# Side-chain replacements in a minibinder against a cytidine deaminase

The target is a cytidine deaminase from Croceimicrobium, an enzyme of the family that converts cytidine to uridine. The sequence used may represent a single domain.

Target sequence: MKNIKKLEFHCELQAQSYQDLNPSEWELVQKALEARNRSHSPYSKFQVGAAVRLANQTIIQGANQENAAYPSGLCAERVALFAAGVQFPNMTFEALAVCVPDTSTNLPFPCGGCLQVMAEYEYKQQSGLELFLIYPAEELVFRAESTRHLMPFSFNESHLPE

The binder is a 70-residue miniprotein with three helices.

Starting design: DARLERWRGMMRRFLAEMRYALENGDREMFEYYAKNFILMYLVVQNYGYSREQVEDLIEEFEDLIRRYLQ

Predicted starting complex, target first:
């Protein structure tokens, strides 16, 4: 059988331990972790936190707000980004951190809708929004300089290194 | 190795979710758990484990992807 296709997933995320973060990066991560306590998640019991750092160094927190009518809910990332966008409409967003619960067995990859919202702000500001995807179970952060490094899923060539 | 076994367990769960999504035609759920599998593999690599130590899971992953792309 010569028809086995190699898989390709271009993911420019780098994993970094909490202990290797500088104090400013750690502050952002801590704000996202703290924000989980403000989640409204009675249906999933899955508390997600987010924090966005603005160019003036202000940090705006967000946490998921669930709704019994599923389409009326809002993820933590969008809560933070929309609040920041309204409160500081012309401010550059430097970095966004998002975290899952300490006990989560799912990794913190943003949904497509949240990626589109992030990309909208990157387009508006003409610069990247650095991402800190926090995985508390292993005290790790997955980092990317822009949503462009979280490309749409594409499977054609081998993507898992030897 | 307790850590590797935990991570292998998570990878198996992601594969099971991918299989279920494929059987039910749920493309968003399939892709969601495929991304989870890939990120978990990055964790495995970050700690220095070899591809051979999870090769069985990678083979299943590749099979599910081939079926998804048909």
């Amino acid at each position: 059988m010569k028809n086995i296709k190699k898989l390709e997933f271009h993911c420019e995320l780098q994993a970094q331990s909490y202990q290797d973060l500088n104090p400013s990066e750690w502050e952002l991560v801590q704000k996202a972790l703290e924000a989980r306590n403000r989640s409204h998640s009675p249906y999933s019991k899955f508390q997600v936190g987010a924090a966005v750092r603005l160019a003036n160094q202000t940090i705006i927190q967000g946490a998921n707000q669930e709704n019994a009518a599923y389409p009326s809910g809002l993820c933590a990332e969008r809560v933070a980004l929309f609040a920041a966008g309204v409160q500081f409409p012309n401010m550059t967003f430097e970095a966004l951190a998002v975290c899952v619960p300490d006990t989560s067995t799912n990794l913190p990859f943003p949904c497509g809708g949240c990626l589109q919202v992030m990309a909208e702000y990157e387009y508006k500001q003409q610069s990247g929004l650095e991402l800190f995807l926090i995985y508390p179970a292993e005290e790790l952060v997955f980092r990317a300089e822009s949503t462009r490094h979280l490309m749409p899923f594409s499977f054609n060539e081998s993507h898992l290194p030897e | 190795d307790a850590r590797l076994e935990r991570w292998r367990g998570m990878m198996r769960r992601f594969l099971a979710e991918m299989r279920y999504a494929l059987e039910n035609g749920d493309r968003e759920m399939f892709e969601y758990y495929a991304k989870n599998f890939i990120l978990m593999y990055l964790v495995v690599q970050n700690y220095g484990y070899s591809r051979e130590q999870v090769e069985d899971l990678i083979e299943e992953f590749e099979d599910l992807i081939r079926r998804y792309l048909q």

The site consists mostly of loops. One target loop presents T105, N106, L107 and F109, and nearby lie Y135, L140, F142 and the acidic E138. Residues from the two ends of the target chain add a largely nonpolar surface that includes L7, F9, L13, F153, F155, L160 and P161. The binder lays helix 2 across the site, flanked by helices 1 and 3.

Nothing here is measured in a laboratory: the structures and the effect of each replacement are all computed. Each trial makes one replacement in the reference, the best design up to that point, which is initially the starting design.

## Trial 1: M40->Y

M40, on binder helix 2, only grazes the target's L107. M40->Y yields a binder that is predicted to grip the target less firmly than the reference does.

The variant cannot be placed reliably on the target, so its contacts are unknown. A rigid aromatic ring may fit poorly where a flexible methionine can adapt. M40 stays.

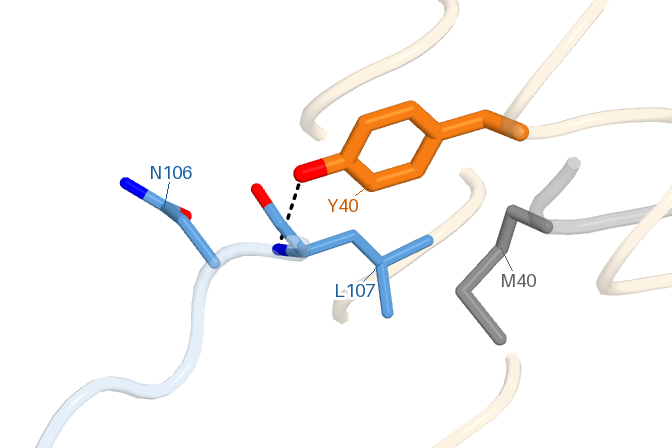
M40->Y beside the target's N106 and L107, with the old side chain in gray, the new one in orange and target residues in blue. These views use one predicted model apiece and draw its polar contacts as dashes; some don't hold up in repeat predictions, and the text doesn't count them.

## Trial 2: W7->Y

On binder helix 1, W7 rests against the target's E138 and forms a hydrogen bond with it. The W7->Y variant is predicted to bind the target far better, and it becomes the reference.

Y7 keeps both interactions with E138. Elsewhere, binder Y32 gains contact with target N106, and binder L39 with target P108 and F142, while binder R13 loses its packing against target T105. The local contacts alone do not explain so large a gain. Possibly the smaller ring, donating its hydrogen bond through a hydroxyl, lets helix 2 settle more closely.

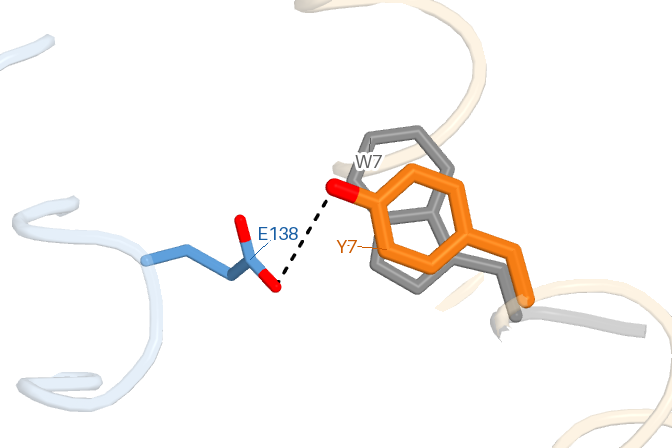
W7->Y with the target's E138.

## Trial 3: R51->E

In the current reference, R51 on binder helix 3 lies at the fringe of the target's L160, P161 and E162. In the R51->E variant, the modelled association with the target is about as strong as in the reference.

E51 only brushes the target's K2, and binder V43 loses contact with target E138. Tolerance of a charge reversal suggests that this position contributes little electrostatic attraction. The replacement is not kept.

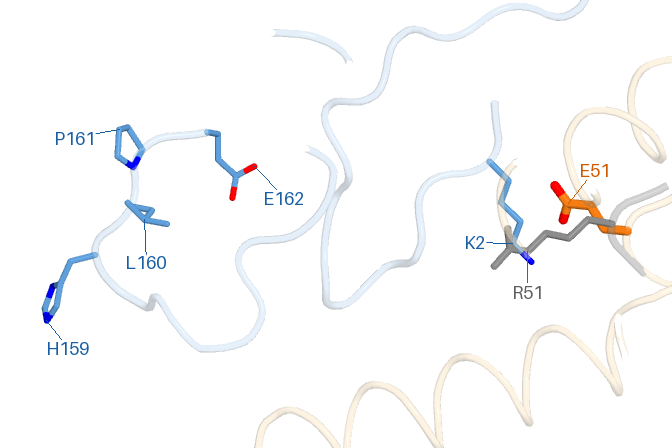
R51->E with the target's K2, H159, L160, P161 and E162.

## Trial 4: L39->Y

L39, midway along binder helix 2, nestles among the target's L107, P108, F109 and F142. With L39->Y introduced, the predicted affinity for the target falls sharply.

No dependable binding arrangement emerges. Leucine appears to fill a closely bounded nonpolar pocket, where tyrosine would need more room and a partner for its hydroxyl. The reference keeps L39.

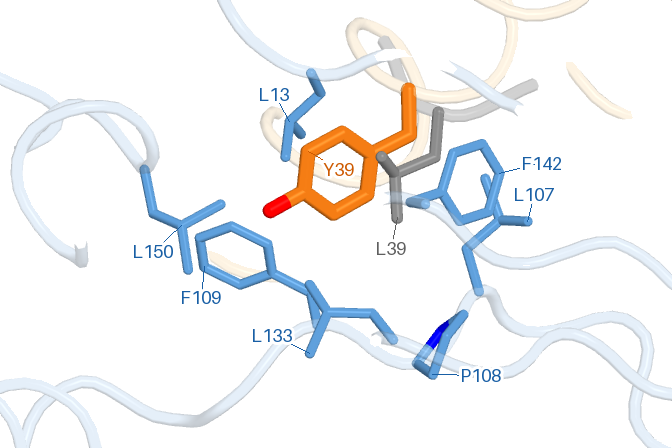
L39->Y among the target's L13, L107, P108, F109, L133, F142 and L150.

## Trial 5: R13->K

R13, on binder helix 1, forms hydrogen bonds with the target's T105 and N106, including the T105 backbone. R13->K gives a binder with a weaker predicted hold on the target.

K13 makes only glancing contact with these residues, and binder V43 again loses target E138. Since the positive charge is preserved, the likely cause is geometry: the longer arginine ends in a flat guanidinium group that can serve several acceptors across a loop. R13 is retained.

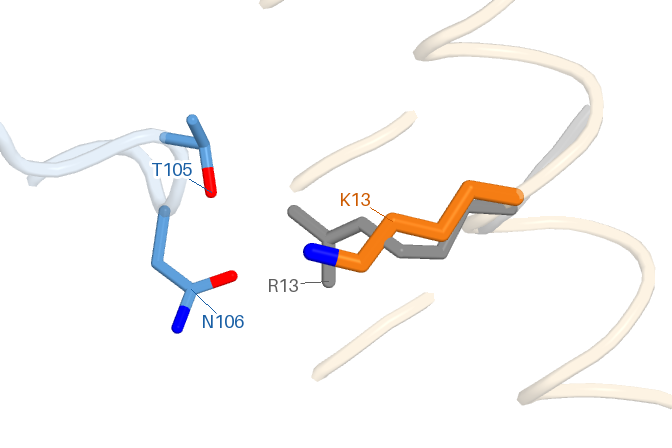
R13->K beside the target's T105 and N106.

## Trial 6: Q45->P

Q45, late in binder helix 2, makes faint contact with the target's P161 and E162. The Q45->P variant is expected to bind much worse than the reference.

Its position on the target is too uncertain for contacts to be read. Proline lacks the amide hydrogen that a helix needs and restricts the backbone, so distortion of helix 2 is a likelier cause than loss of the glutamine. Q45 stays.

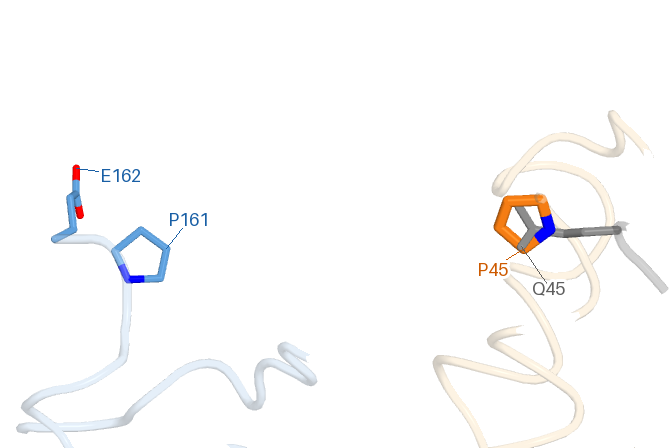
Q45->P near the target's P161 and E162.

## Trial 7: Y47->R

Y47, at the end of binder helix 2, is hydrogen-bonded to the target's E138. In the Y47->R variant, the computed interaction with the target is stronger, and this design becomes the reference.

R47 forms a salt bridge with E138, bonds to its backbone and lies against target L140. Binder N46 also gains a hydrogen bond to the backbone of target A15. Arginine probably suits this spot because its charged tip complements the acid while its long stem covers the leucine.

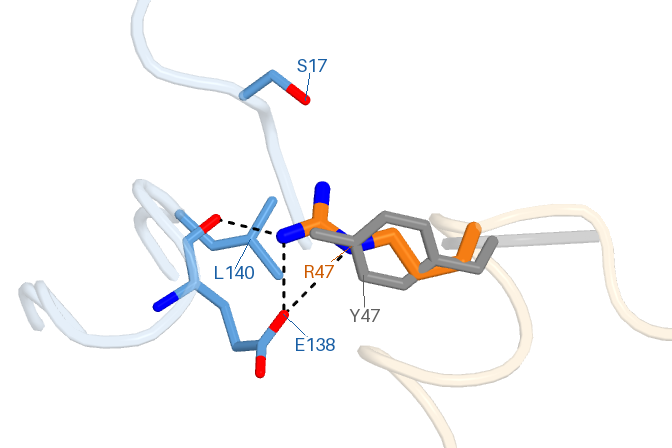
Y47->R with the target's S17, E138 and L140.

## Trial 8: L69->E

L69, near the end of binder helix 3, skims the target's K5, K6, L7 and F155. With L69->E introduced, the predicted affinity holds steady.

E69 rests against F155 but forms no salt bridge with either lysine. The position is probably exposed enough for the carboxylate to remain in water. The reference is unchanged.

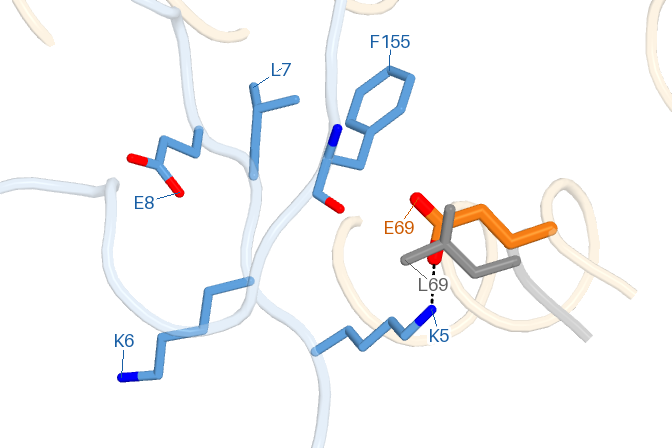
L69->E with the target's K5, K6, L7, E8 and F155.

## Trial 9: Y41->L

Y41, on binder helix 2, lies against the target's L160 and P161 and forms a hydrogen bond with the P161 backbone. Y41->L yields a binder that is predicted to grip about as firmly as the reference.

L41 has no persistent contact with the target. That these interactions can go without evident cost suggests that the target's tail, perhaps a mobile segment, is a minor anchor. With nothing gained, Y41 remains.

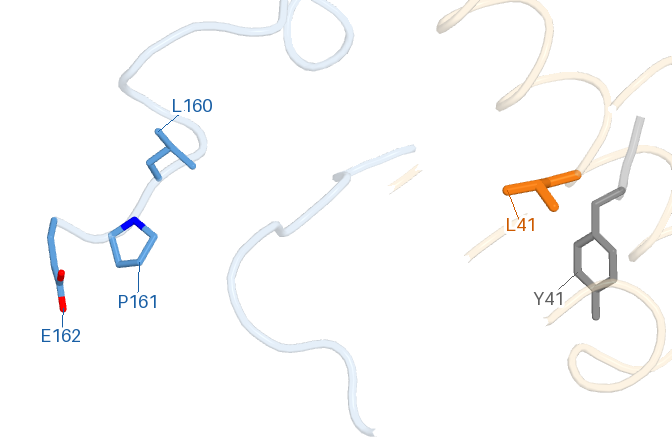
Y41->L beside the target's L160, P161 and E162.

## Trial 10: F14->Y

F14, on binder helix 1, leans on the target's L107. The F14->Y variant is predicted to bind worse.

Y14 keeps that contact and adds a hydrogen bond to the backbone of target T105, while binder M40 gains contact with target Y135. These additions do not account for the decline. The hydroxyl may cost more to remove from water than its new bond repays, or it may disturb the loop. F14 is retained.

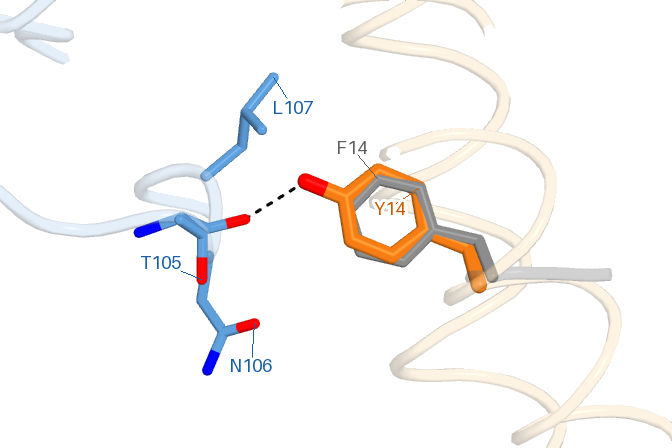
F14->Y with the target's T105, N106 and L107.

## Trial 11: K35->W

K35, on binder helix 2, lies among the target's aromatic F9, F109 and F153. In the K35->W variant, the modelled association is stronger than in the reference, and the replacement is carried forward.

W35 keeps F109 and F153, gives up F9, and reaches target L13 and L150. Binder F14, Y32 and M40 gain contacts with target N106, F109 and L107, respectively, although binder R13 loses a hydrogen bond to target T105. A broad indole ring probably fills this nonpolar hollow better than a slender chain with a charged tip.

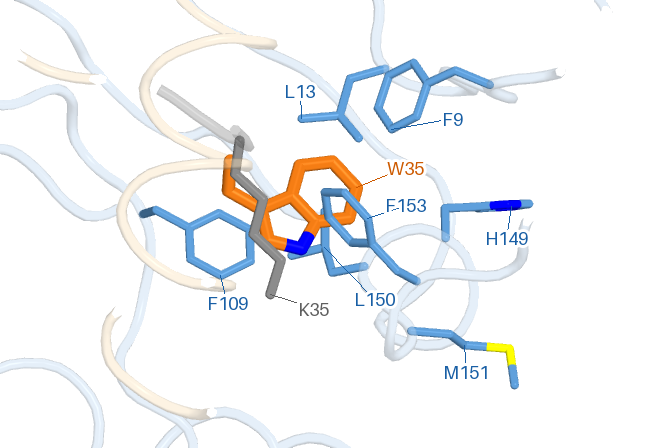
K35->W among the target's F9, L13, F109, H149, L150, M151 and F153.

## Trial 12: E62->A

E62, on binder helix 3, has only marginal contact with the target's L7 and S158. With E62->A introduced, the computed affinity stays about the same.

The short A62 makes no lasting contact with the target, which suggests that the glutamate contributes little. The replacement is not adopted.

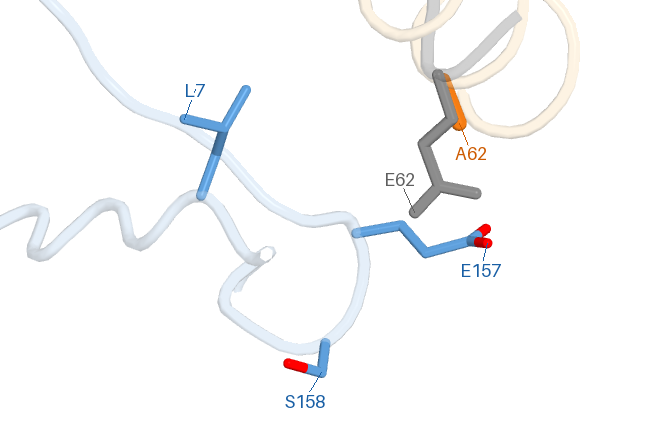
E62->A near the target's L7, E157 and S158.

## Trial 13: Q45->N

In the present reference, binder Q45 rests on the target's P161. Q45->N gives a binder whose predicted grip matches that of the reference.

N45 keeps this contact and adds a hydrogen bond to the backbone of target E162, perhaps too exposed to matter. Tolerance of a shorter amide fits the idea that proline's difficulty here lies in the backbone. Q45 stays.

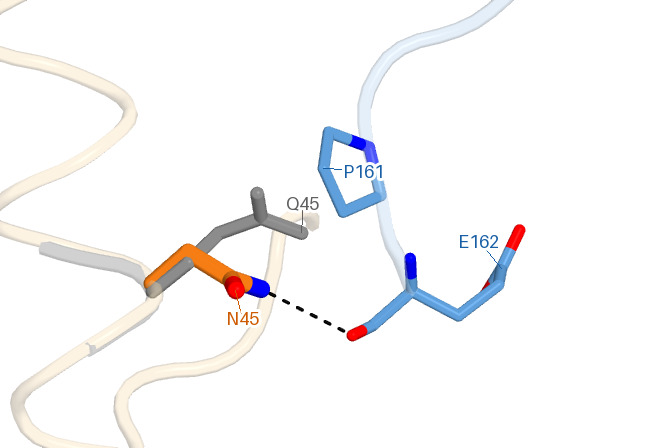
Q45->N beside the target's P161 and E162.

## Trial 14: M10->T

M10, on binder helix 1, lightly brushes the target's T105, L107 and Y135. The M10->T variant is expected to bind about equally well.

T10 retains only faint contact with T105. The methionine seems to border the interface without bearing much load. The reference keeps M10.

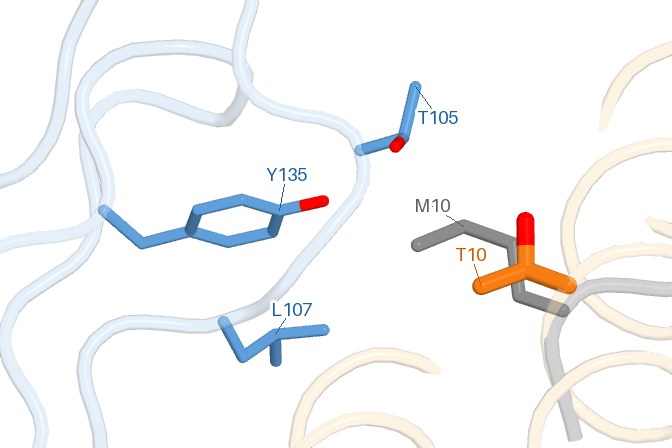
M10->T with the target's T105, L107 and Y135.

## Trial 15: N36->Q

N36, on binder helix 2, forms a hydrogen bond with the backbone of the target's L107. In the N36->Q variant, the predicted interaction is about as strong as in the reference.

Q36 preserves the bond and also lies against target N106 and L107, while binder F14 loses contact with N106. Either amide length appears able to serve this backbone. N36 remains.

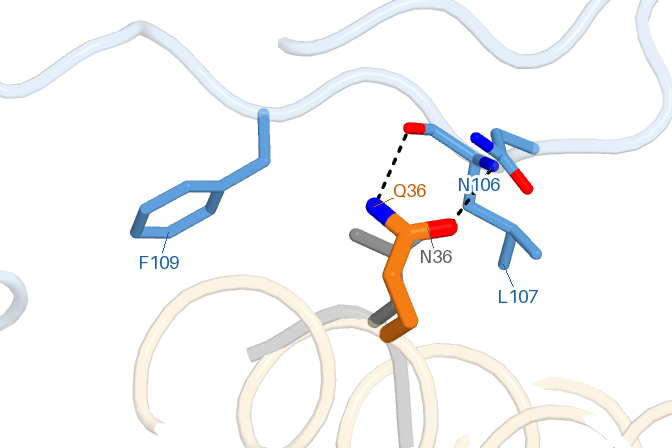
N36->Q with the target's N106, L107 and F109.

## Trial 16: E62->Q

This replacement returns to binder E62, still at the margin of the target's L7 and S158. With E62->Q introduced, the modelled affinity is essentially unchanged.

Q62 forms a hydrogen bond with the L7 backbone. Binder I65 gains contact with target F9, but binder R51 comes close to the similarly charged target K6. These changes may offset each other, although the alanine result suggests that the position simply matters little. E62 stays.

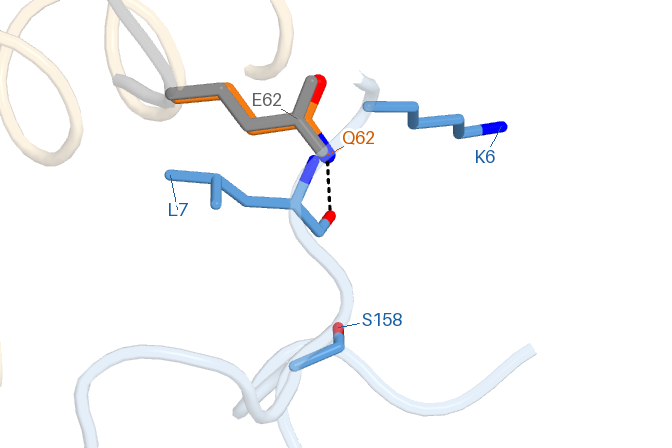
E62->Q near the target's K6, L7 and S158.

## Trial 17: L69->M

Binder L69 now only grazes the target's F155. L69->M yields a binder that is predicted to hold the target about as firmly as the reference does.

M69 settles against F155, as glutamate does. Similar outcomes for charged and nonpolar side chains point to a permissive edge position. L69 is kept.

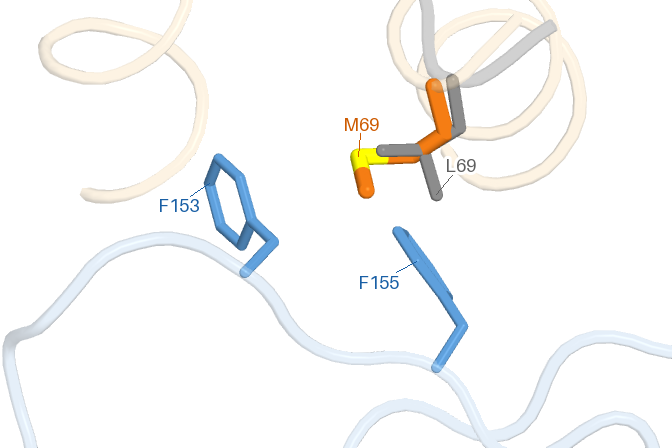
L69->M beside the target's F153 and F155.

## Trial 18: I65->L

I65, on binder helix 3, sits against the target's L7, F153 and F155. The I65->L variant is computed to bind about as well as the reference.

L65 keeps L7 and F153 but loses F155. This nonpolar patch apparently accepts either branching pattern in a side chain of the same size. The reference retains I65.

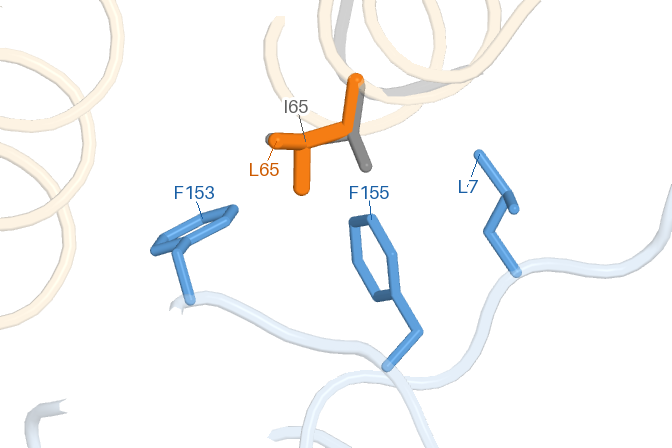
I65->L among the target's L7, F153 and F155.

## Trial 19: Y33->V

Y33, on binder helix 2, makes slight contact with the target's N106. In the Y33->V variant, the predicted association is about as strong as before.

V33 has no regular contact with the target. N106 also loses its packing with binder F14 and its hydrogen bond with binder Y32, so these interactions seem dispensable. The replacement is not kept.

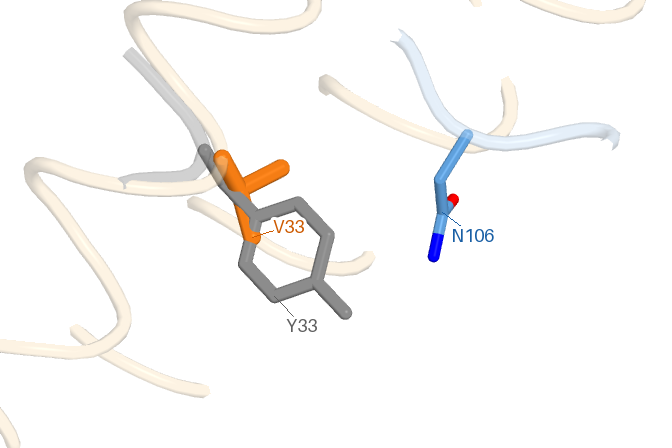
Y33->V near the target's N106.

## The resulting design

The best design overall carries W7->Y, Y47->R and K35->W. It is predicted to bind far better than the starting design, and its interface is modelled with confidence.

Final sequence: DARLERYRGMMRRFLAEMRYALENGDREMFEYYAWNFILMYLVVQNRGYSREQVEDLIEEFEDLIRRYLQ

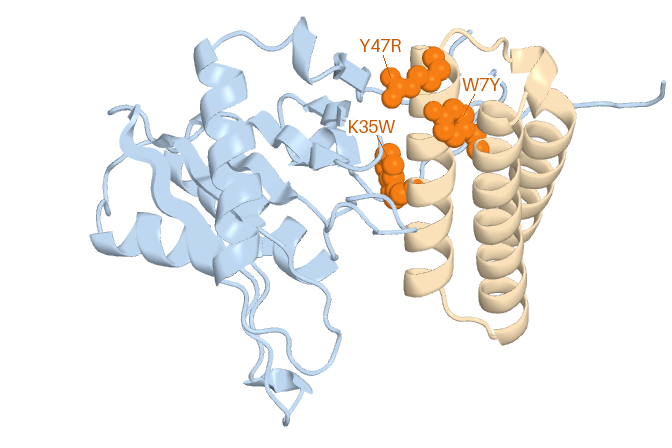
The whole final complex, with the target in pale blue, the binder in pale orange and the side chains that differ from the start as orange spheres.

## What this target wants from a binder

The predictions favor an intact helix 2 with well-fitted nonpolar side chains. Binder position 35 benefits from tryptophan against the target's L13, F109, L150 and F153, while position 39 prefers leucine to tyrosine beside target L107, F109 and F142. Binder I38, L42 and V43 extend this surface, though no trial tests them.

Polar recognition centers on two places. At the target's E138, the predictions favor tyrosine at binder position 7, the largest single gain, and arginine at 47. Along the target loop from T105 to L107, they favor arginine at binder position 13 and phenylalanine at 14, and accept either asparagine or glutamine at 36.

The replacements to avoid, on these predictions, are tyrosine at binder positions 14, 39 and 40, lysine at 13 and proline at 45. Binder positions 10, 33, 41, 51, 62, 65 and 69 tolerate the replacements tried without improving. Added hydrogen bonds at the rim bring no predicted gain, and the clearer rewards come from fitting the target's aromatic hollow and complementing E138.